# Fitting an antibody to SarZ

A glutamate sat amid leucines, tyrosines and glycines on a helix of SarZ, an HTH-type transcriptional regulator from Pseudomonas. Both chains of our starting antibody Fv reached toward it.

Target: MHTNLIDAFNIFESVNKAMGQWIEEAVASQNLTLMDFRILDSLAQGTALTTEQCSQHLNIISSKIAQSIDKLEKSGFVQRRREKPDRRKVMLQLTDQGLEIYELALGALYGRWQNSLNNVGADVLHITALFAGSDLAPIAKLGKKLLQKIVEHRL

Starting design: VH: EVKLEESGAELVRPGASVTLSCAASGYTSRAQPFHWVKQPPVGGLEWIGTLFPSNGRTAYNQNFKGRATLTADKSSSTAYMELRSLTSEDSAVYYCTRKVLRRSPGGIFESREYWGQGTSVTVSS VL: DIQMTQSPSSLSASLGGKVTITCQSSQDTNGLLGWYQHKPGKGPRLLIHYTYLLQPDIPSRFSGSGSGRDYSFSISNLEPEDTATYYCLQYGINSRTFGAGTKLELK

That glutamate was Glu103. Target residues carry no prefix, H: and L: mark the antibody's heavy and light chains, and numbering is sequential along each chain. Every structure and outcome here came from computation, not measurement.

## Step 1: H:Phe52→Trp/L:Gly31→Phe/L:Tyr50→Phe

H:Phe52 rested on Asp96, Gln97 and Glu100, while L:Gly31 had no steady partner. L:Tyr50 hydrogen-bonded to Glu103 and lay against Leu106, Gly107 and Tyr110. When we introduced these mutations, we saw tighter predicted binding, and all three were carried forward.

The tryptophan added a hydrogen bond to Glu100, L:Phe31 covered Gly111, Arg112 and Asn115, and L:Phe50 kept only packing on Glu103 and Gly107. The gains probably outweighed the lost bonds, though no single mutation could claim the credit.

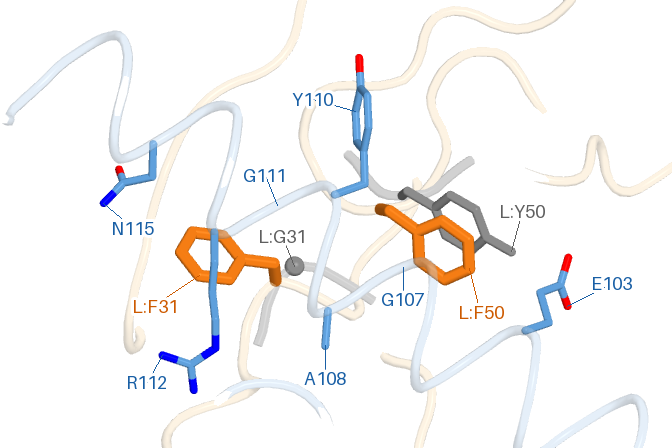
L:Tyr50→Phe/L:Gly31→Phe near Glu103, Gly107 and Gly111, with old side chains gray, new ones orange and target residues blue. The close-ups each come from a single predicted structure, whose polar contacts are dashed; the description keeps to bonds found in a majority of the models.

## Step 2: H:Trp52→His/H:Phe109→Trp/L:Asn30→Thr

H:Trp52 held Asp96, Gln97 and Glu100, H:Phe109 touched Leu106, and L:Asn30 hydrogen-bonded to Ser29 and Arg112. In this variant, predicted recognition was intact but no better, so it was set aside.

Histidine kept only Gln97 and threonine merely touched Ser29, while H:Trp109 added Ala44 and bonded to Tyr102. Gains and losses may have cancelled.

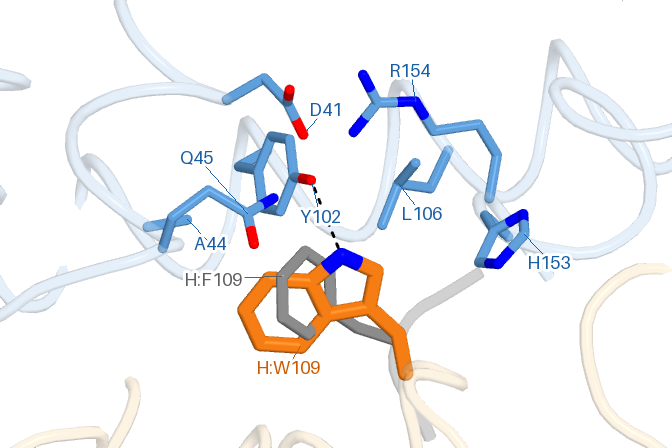
H:Phe109→Trp near Ala44, Tyr102 and Leu106.

## Step 3: H:Ser29→Phe/H:Ala31→Val

H:Ser29 grazed Gln93 and Leu99, and H:Ala31 grazed Asp96 and Leu99. Following these mutations, computed binding was essentially unaltered, and neither was kept.

Neighbouring H:Arg30 shifted to a salt bridge with Asp96, but neither larger side chain found firm packing, which probably limited their value.

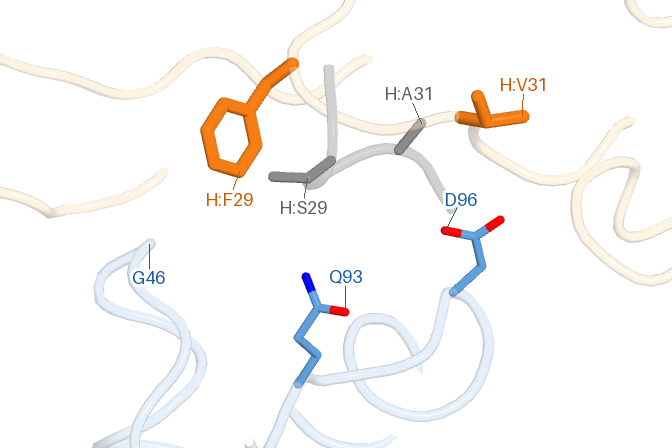
H:Ala31→Val/H:Ser29→Phe with Gly46, Gln93 and Asp96.

## Step 4: H:Arg30→Tyr/L:Leu32→Ser/L:Leu53→Met

H:Arg30 bonded to the backbone of Ala44 and Gln45, L:Leu32 covered Leu104, Gly107 and Ala108, and L:Leu53 met Tyr110. Against the best design so far, these mutations were predicted to leave binding about unchanged, and they were dropped.

Tyrosine found Leu99, methionine kept Tyr110, and serine only brushed Leu104. New packing by L:Phe50 on Leu104 may have compensated.

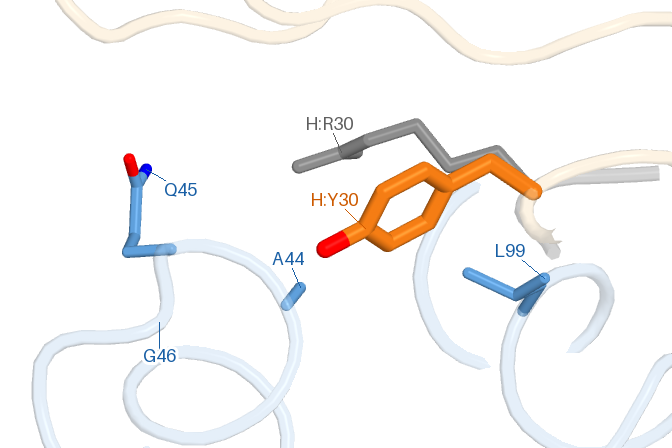
H:Arg30→Tyr with Ala44, Gln45 and Leu99.

## Step 5: H:Ile108→Met/L:Phe31→Leu

H:Ile108 had no lasting contact, whereas L:Phe31 spanned Gly111, Arg112 and Asn115. When we introduced this pair, we saw looser predicted binding and left it behind.

Methionine found no partner either, and leucine reached only Gly111. Glycine leaves a helix surface exposed, and a broad ring probably covered it better.

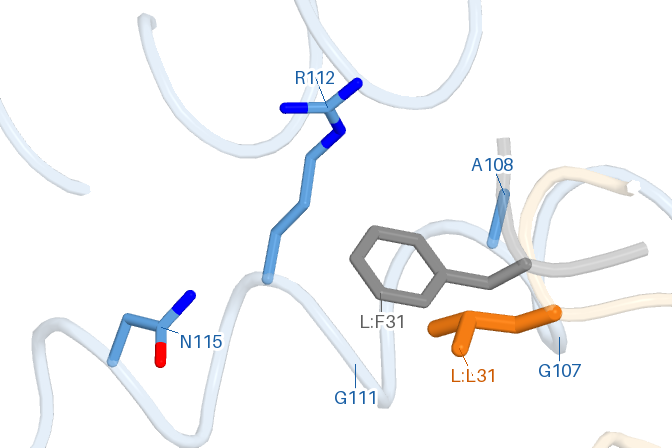
L:Phe31→Leu beside Gly111, Arg112 and Asn115.

## Step 6: H:Gln32→Leu/L:Leu32→Met/L:Phe50→Glu

H:Gln32 lay on Leu99 and Glu100 and hydrogen-bonded to Glu103. L:Leu32 covered Leu104, Gly107 and Ala108, and L:Phe50 touched Glu103 and Gly107. In this variant, predicted recognition was far poorer, and it was discarded.

The complex was too uncertain to read contacts from. Removing a hydrogen-bond donor while adding negative charge near Glu103 was one possible cause.

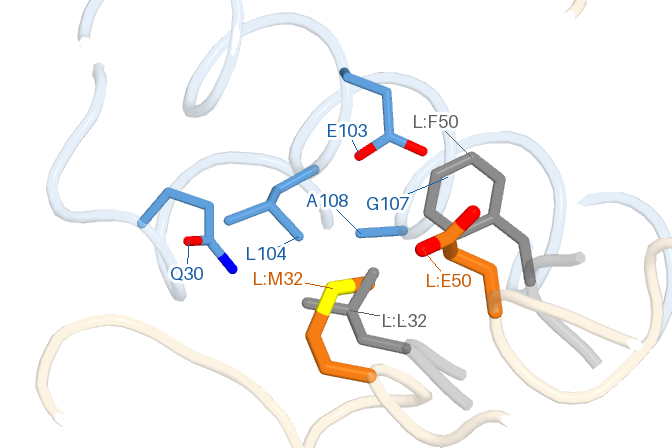
L:Leu32→Met/L:Phe50→Glu with Glu103, Leu104 and Gly107.

## Step 7: H:Pro53→Leu/L:Leu32→Tyr

H:Pro53 skimmed Asp96, and L:Leu32 sat on Leu104, Gly107 and Ala108. Following these mutations, modelled binding was much the same, so neither stayed.

H:Leu53 made a backbone hydrogen bond to Asp96. Tyrosine bonded to Gln30 and the Leu104 backbone but gave up Gly107 and Ala108, apparently an even trade overall.

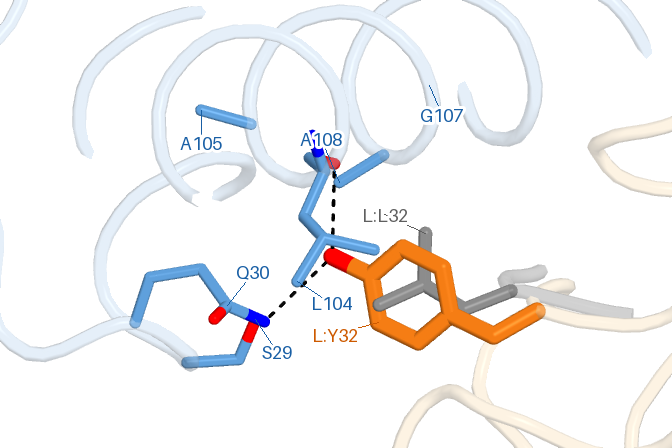
L:Leu32→Tyr near Gln30 and Leu104.

## Step 8: H:Ala31→Leu/H:Ile108→Phe/L:Tyr52→Leu

H:Ala31 brushed Asp96 and Leu99, and H:Ile108 lacked a steady partner. L:Tyr52 lay along Gly111, Gln114 and Asn115, hydrogen-bonding to the last. Against the best design so far, the mutations were predicted to make a poorer binder and were dropped.

H:Leu31 stayed marginal, H:Phe108 reached Lys149 and His153, and L:Leu52 retained only Gln114. Losing the tyrosine's ring and hydrogen bond plausibly contributed.

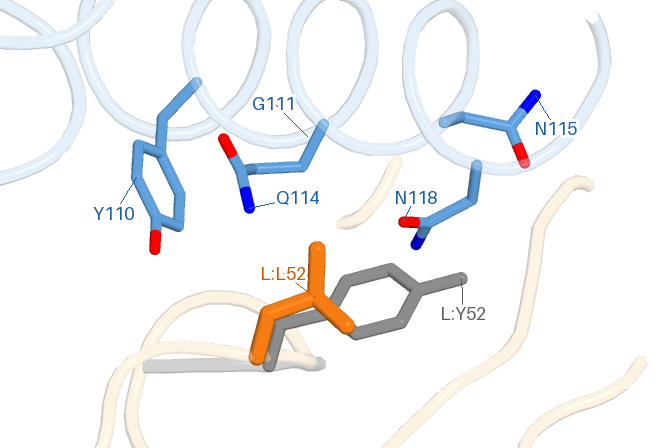
L:Tyr52→Leu beside Gly111, Gln114 and Asn115.

## Step 9: H:Leu101→Tyr/H:Gly107→Ser

H:Leu101 touched Leu99, Tyr102 and Glu103, while H:Gly107 had no stable contact. When we introduced these mutations, we saw tighter predicted binding, and both were carried forward.

Tyrosine kept only Leu99 and serine grazed Leu106, which hardly explained the gain. The loop may have settled differently, since H:Ser104 now bonded to the Ala44 backbone and H:Pro105 packed against that residue.

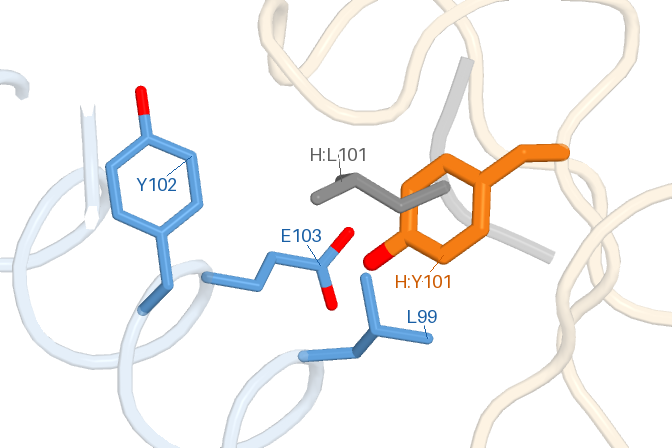
H:Leu101→Tyr with Leu99, Tyr102 and Glu103.

## Step 10: H:Pro53→Ile/L:Phe31→Leu/L:Phe50→Trp

H:Pro53 skimmed Asp96, L:Phe31 covered Gly111, Arg112 and Asn115, and L:Phe50 met Glu103, Leu104 and Gly107. In this variant, computed recognition was far poorer, and it was rejected.

Isoleucine's backbone bonded to Asp96, and tryptophan exchanged Leu104 for Leu106 and Tyr110. L:Leu31 again lost Arg112 and Asn115, making it a recurring suspect, though tryptophan's bulk may have added to the cost.

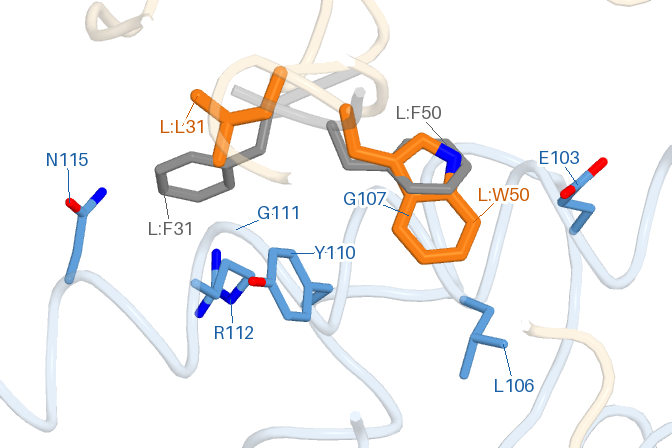
L:Phe50→Trp/L:Phe31→Leu along Glu103, Gly107, Tyr110 and Gly111.

## Step 11: H:Ser111→Arg/L:Tyr52→Phe

H:Ser111 hydrogen-bonded to Glu103, and L:Tyr52 to Asn115. Following these mutations, predicted binding was about unaltered, and neither was adopted.

Arginine only brushed the Glu103 region. Phenylalanine lost the bond but lay on Tyr110, Gly111, Gln114 and Asn115. Set beside step 8, this suggested that the ring mattered more than its hydroxyl.

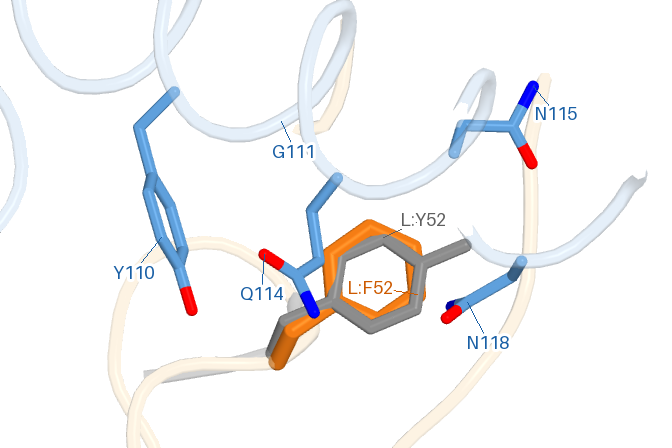
L:Tyr52→Phe beside Tyr110, Gln114 and Asn115.

## Step 12: L:Leu32→Tyr/L:Gly92→Phe

L:Leu32 covered Leu104, Gly107 and Ala108, and L:Gly92 just reached Leu104. Against the best design so far, this pair was predicted to give a poorer binder and was discarded.

Tyrosine repeated its step 7 contacts, while phenylalanine found no steady partner. Since that tyrosine had been tolerated, replacing the glycine seemed the likelier problem, although the surrounding design differed.

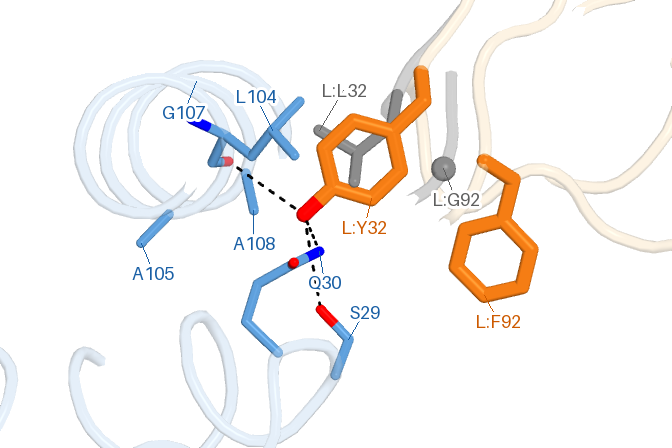
L:Leu32→Tyr/L:Gly92→Phe near Gln30 and Leu104.

## Step 13: H:Ser111→Arg/L:Phe31→Trp

H:Ser111 bonded to Glu103, and L:Phe31 rested on Gly111, Arg112 and Asn115. When we introduced these mutations, we saw steady predicted binding and kept neither.

This time arginine formed a salt bridge with Glu103 and reached Arg154 and Leu155. Tryptophan preserved phenylalanine's contacts, suggesting that either ring suited this patch.

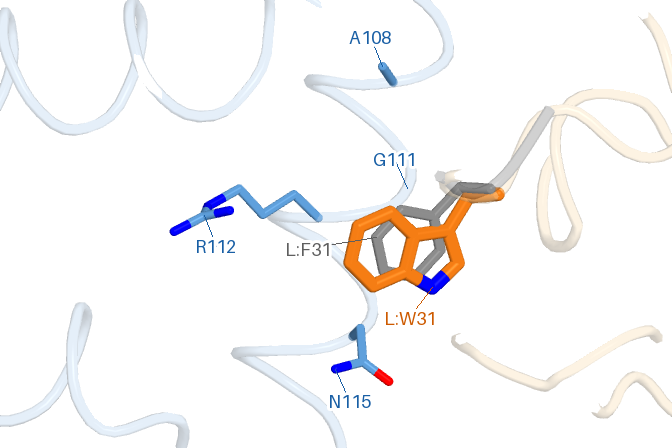
L:Phe31→Trp beside Gly111, Arg112 and Asn115.

## Step 14: H:Pro53→Thr/H:Tyr101→Phe/L:Phe50→Asp

H:Pro53 grazed Asp96, H:Tyr101 touched Leu99, and L:Phe50 met Glu103, Leu104 and Gly107. In this variant, modelled recognition was intact, without a gain to carry forward.

Aspartate kept only Gly107, but threonine hydrogen-bonded to Asp96 and H:Phe101 added Ala44 and Tyr102, perhaps compensating. So negative charge at L:50 seemed insufficient to explain step 6.

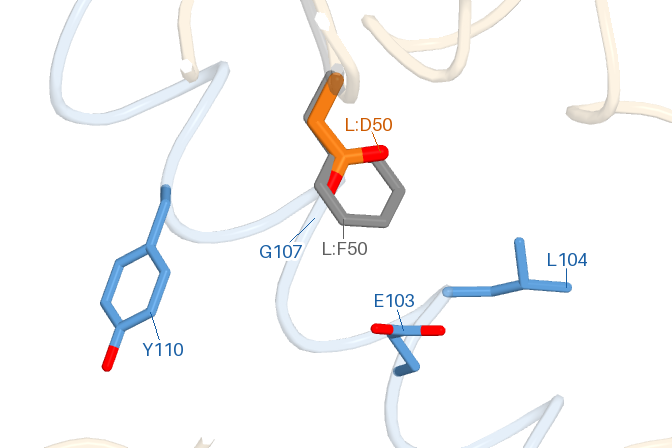
L:Phe50→Asp with Glu103, Leu104 and Gly107.

## Step 15: H:Gln32→Ala/H:Ser111→Ala/L:Phe50→Leu

H:Gln32 and H:Ser111 hydrogen-bonded to Glu103, and L:Phe50 leaned against it. Following these mutations, predicted binding was sharply reduced, and they were rejected.

Neither alanine held the target, and leucine kept only Gly107. Stripping Glu103 of these partners probably hurt, despite a new bond to it from H:Tyr101.

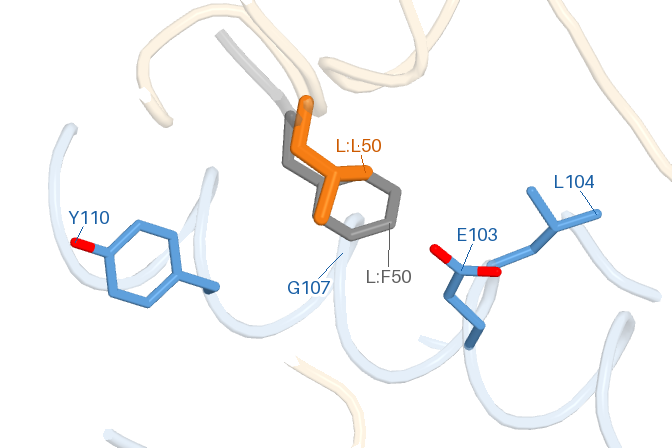
L:Phe50→Leu with Glu103, Leu104 and Gly107.

## Step 16: H:Pro33→Gly/H:Arg57→Lys

H:Pro33 sat against Asp96 and Glu100, while H:Arg57 scarcely reached Gln97. Against the best design so far, these mutations were predicted to make a better binder, and both were kept.

Glycine's backbone hydrogen-bonded to Glu100, H:His35 also bonded to that glutamate, and lysine settled on Gly76 and Gln97. Proline lacks a backbone NH, so supplying one beside an acid plausibly helped, though the mutations were not tested separately.

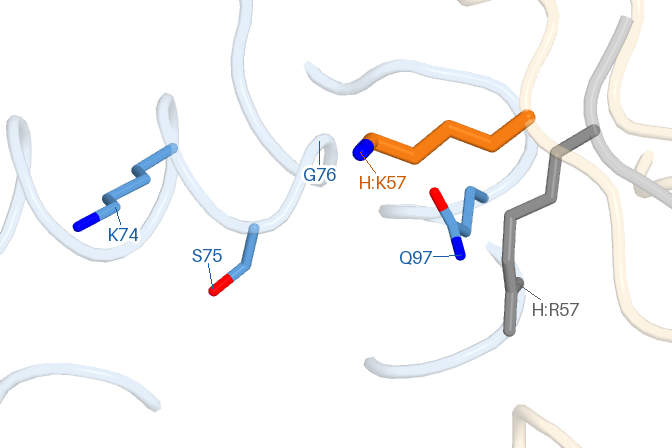
H:Arg57→Lys near Gly76 and Gln97.

## Step 17: H:Ser107→Gly/L:Leu53→Ile

H:Ser107 grazed Leu106, and L:Leu53 rested on Tyr110. When we introduced this pair, we saw steady predicted binding, and the design stayed as it was.

Both replacements kept those contacts, suggesting that neither the serine hydroxyl nor leucine's exact shape was essential.

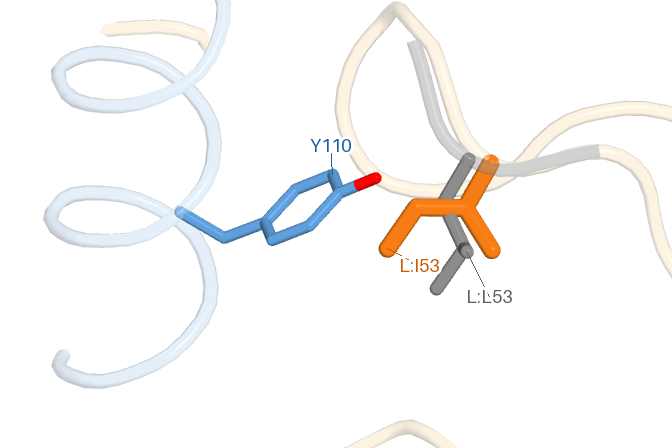
L:Leu53→Ile beside Tyr110.

## The final design and what the predictions favored

The overall best came from step 16 and was predicted to bind far better than the start. It carried H:Pro33→Gly/H:Phe52→Trp/H:Arg57→Lys/H:Leu101→Tyr/H:Gly107→Ser and L:Gly31→Phe/L:Tyr50→Phe.

Final design: VH: EVKLEESGAELVRPGASVTLSCAASGYTSRAQGFHWVKQPPVGGLEWIGTLWPSNGKTAYNQNFKGRATLTADKSSSTAYMELRSLTSEDSAVYYCTRKVYRRSPGSIFESREYWGQGTSVTVSS VL: DIQMTQSPSSLSASLGGKVTITCQSSQDTNFLLGWYQHKPGKGPRLLIHFTYLLQPDIPSRFSGSGSGRDYSFSISNLEPEDTATYYCLQYGINSRTFGAGTKLELK

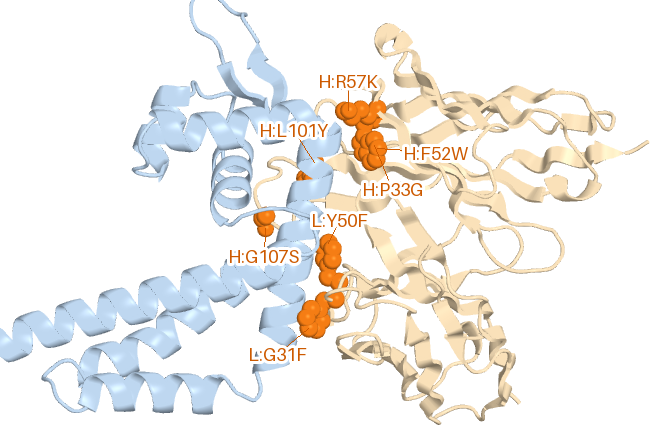
The whole final complex, with the target pale blue, the binder pale orange and side chains that differ from the start as orange spheres.

The predictions favored hydrogen-bond donors and positive charges around the target's acids. H:Gln32, H:Lys99 and H:Ser111 served Glu103; H:Trp52, H:His35 and the H:Gly33 backbone served Glu100; and H:Ser54 and H:Arg98 served Asp96.

Along the helix, they favored broad nonpolar cover: aromatic rings at L:31 and L:52 around Gly111 and Asn115, with L:Leu32, L:Phe50, L:Tyr91 and L:Ile93 around Leu104. A ring at H:101 suited Leu99, and Tyr110 accepted several hydrophobic side chains at L:53.

Because mutations came in groups, the warnings remained inferences. The predictions argued against leucine at L:31 or L:52, bulk at L:92, and especially replacing H:Gln32 with a nonpolar residue while also giving up L:Phe50.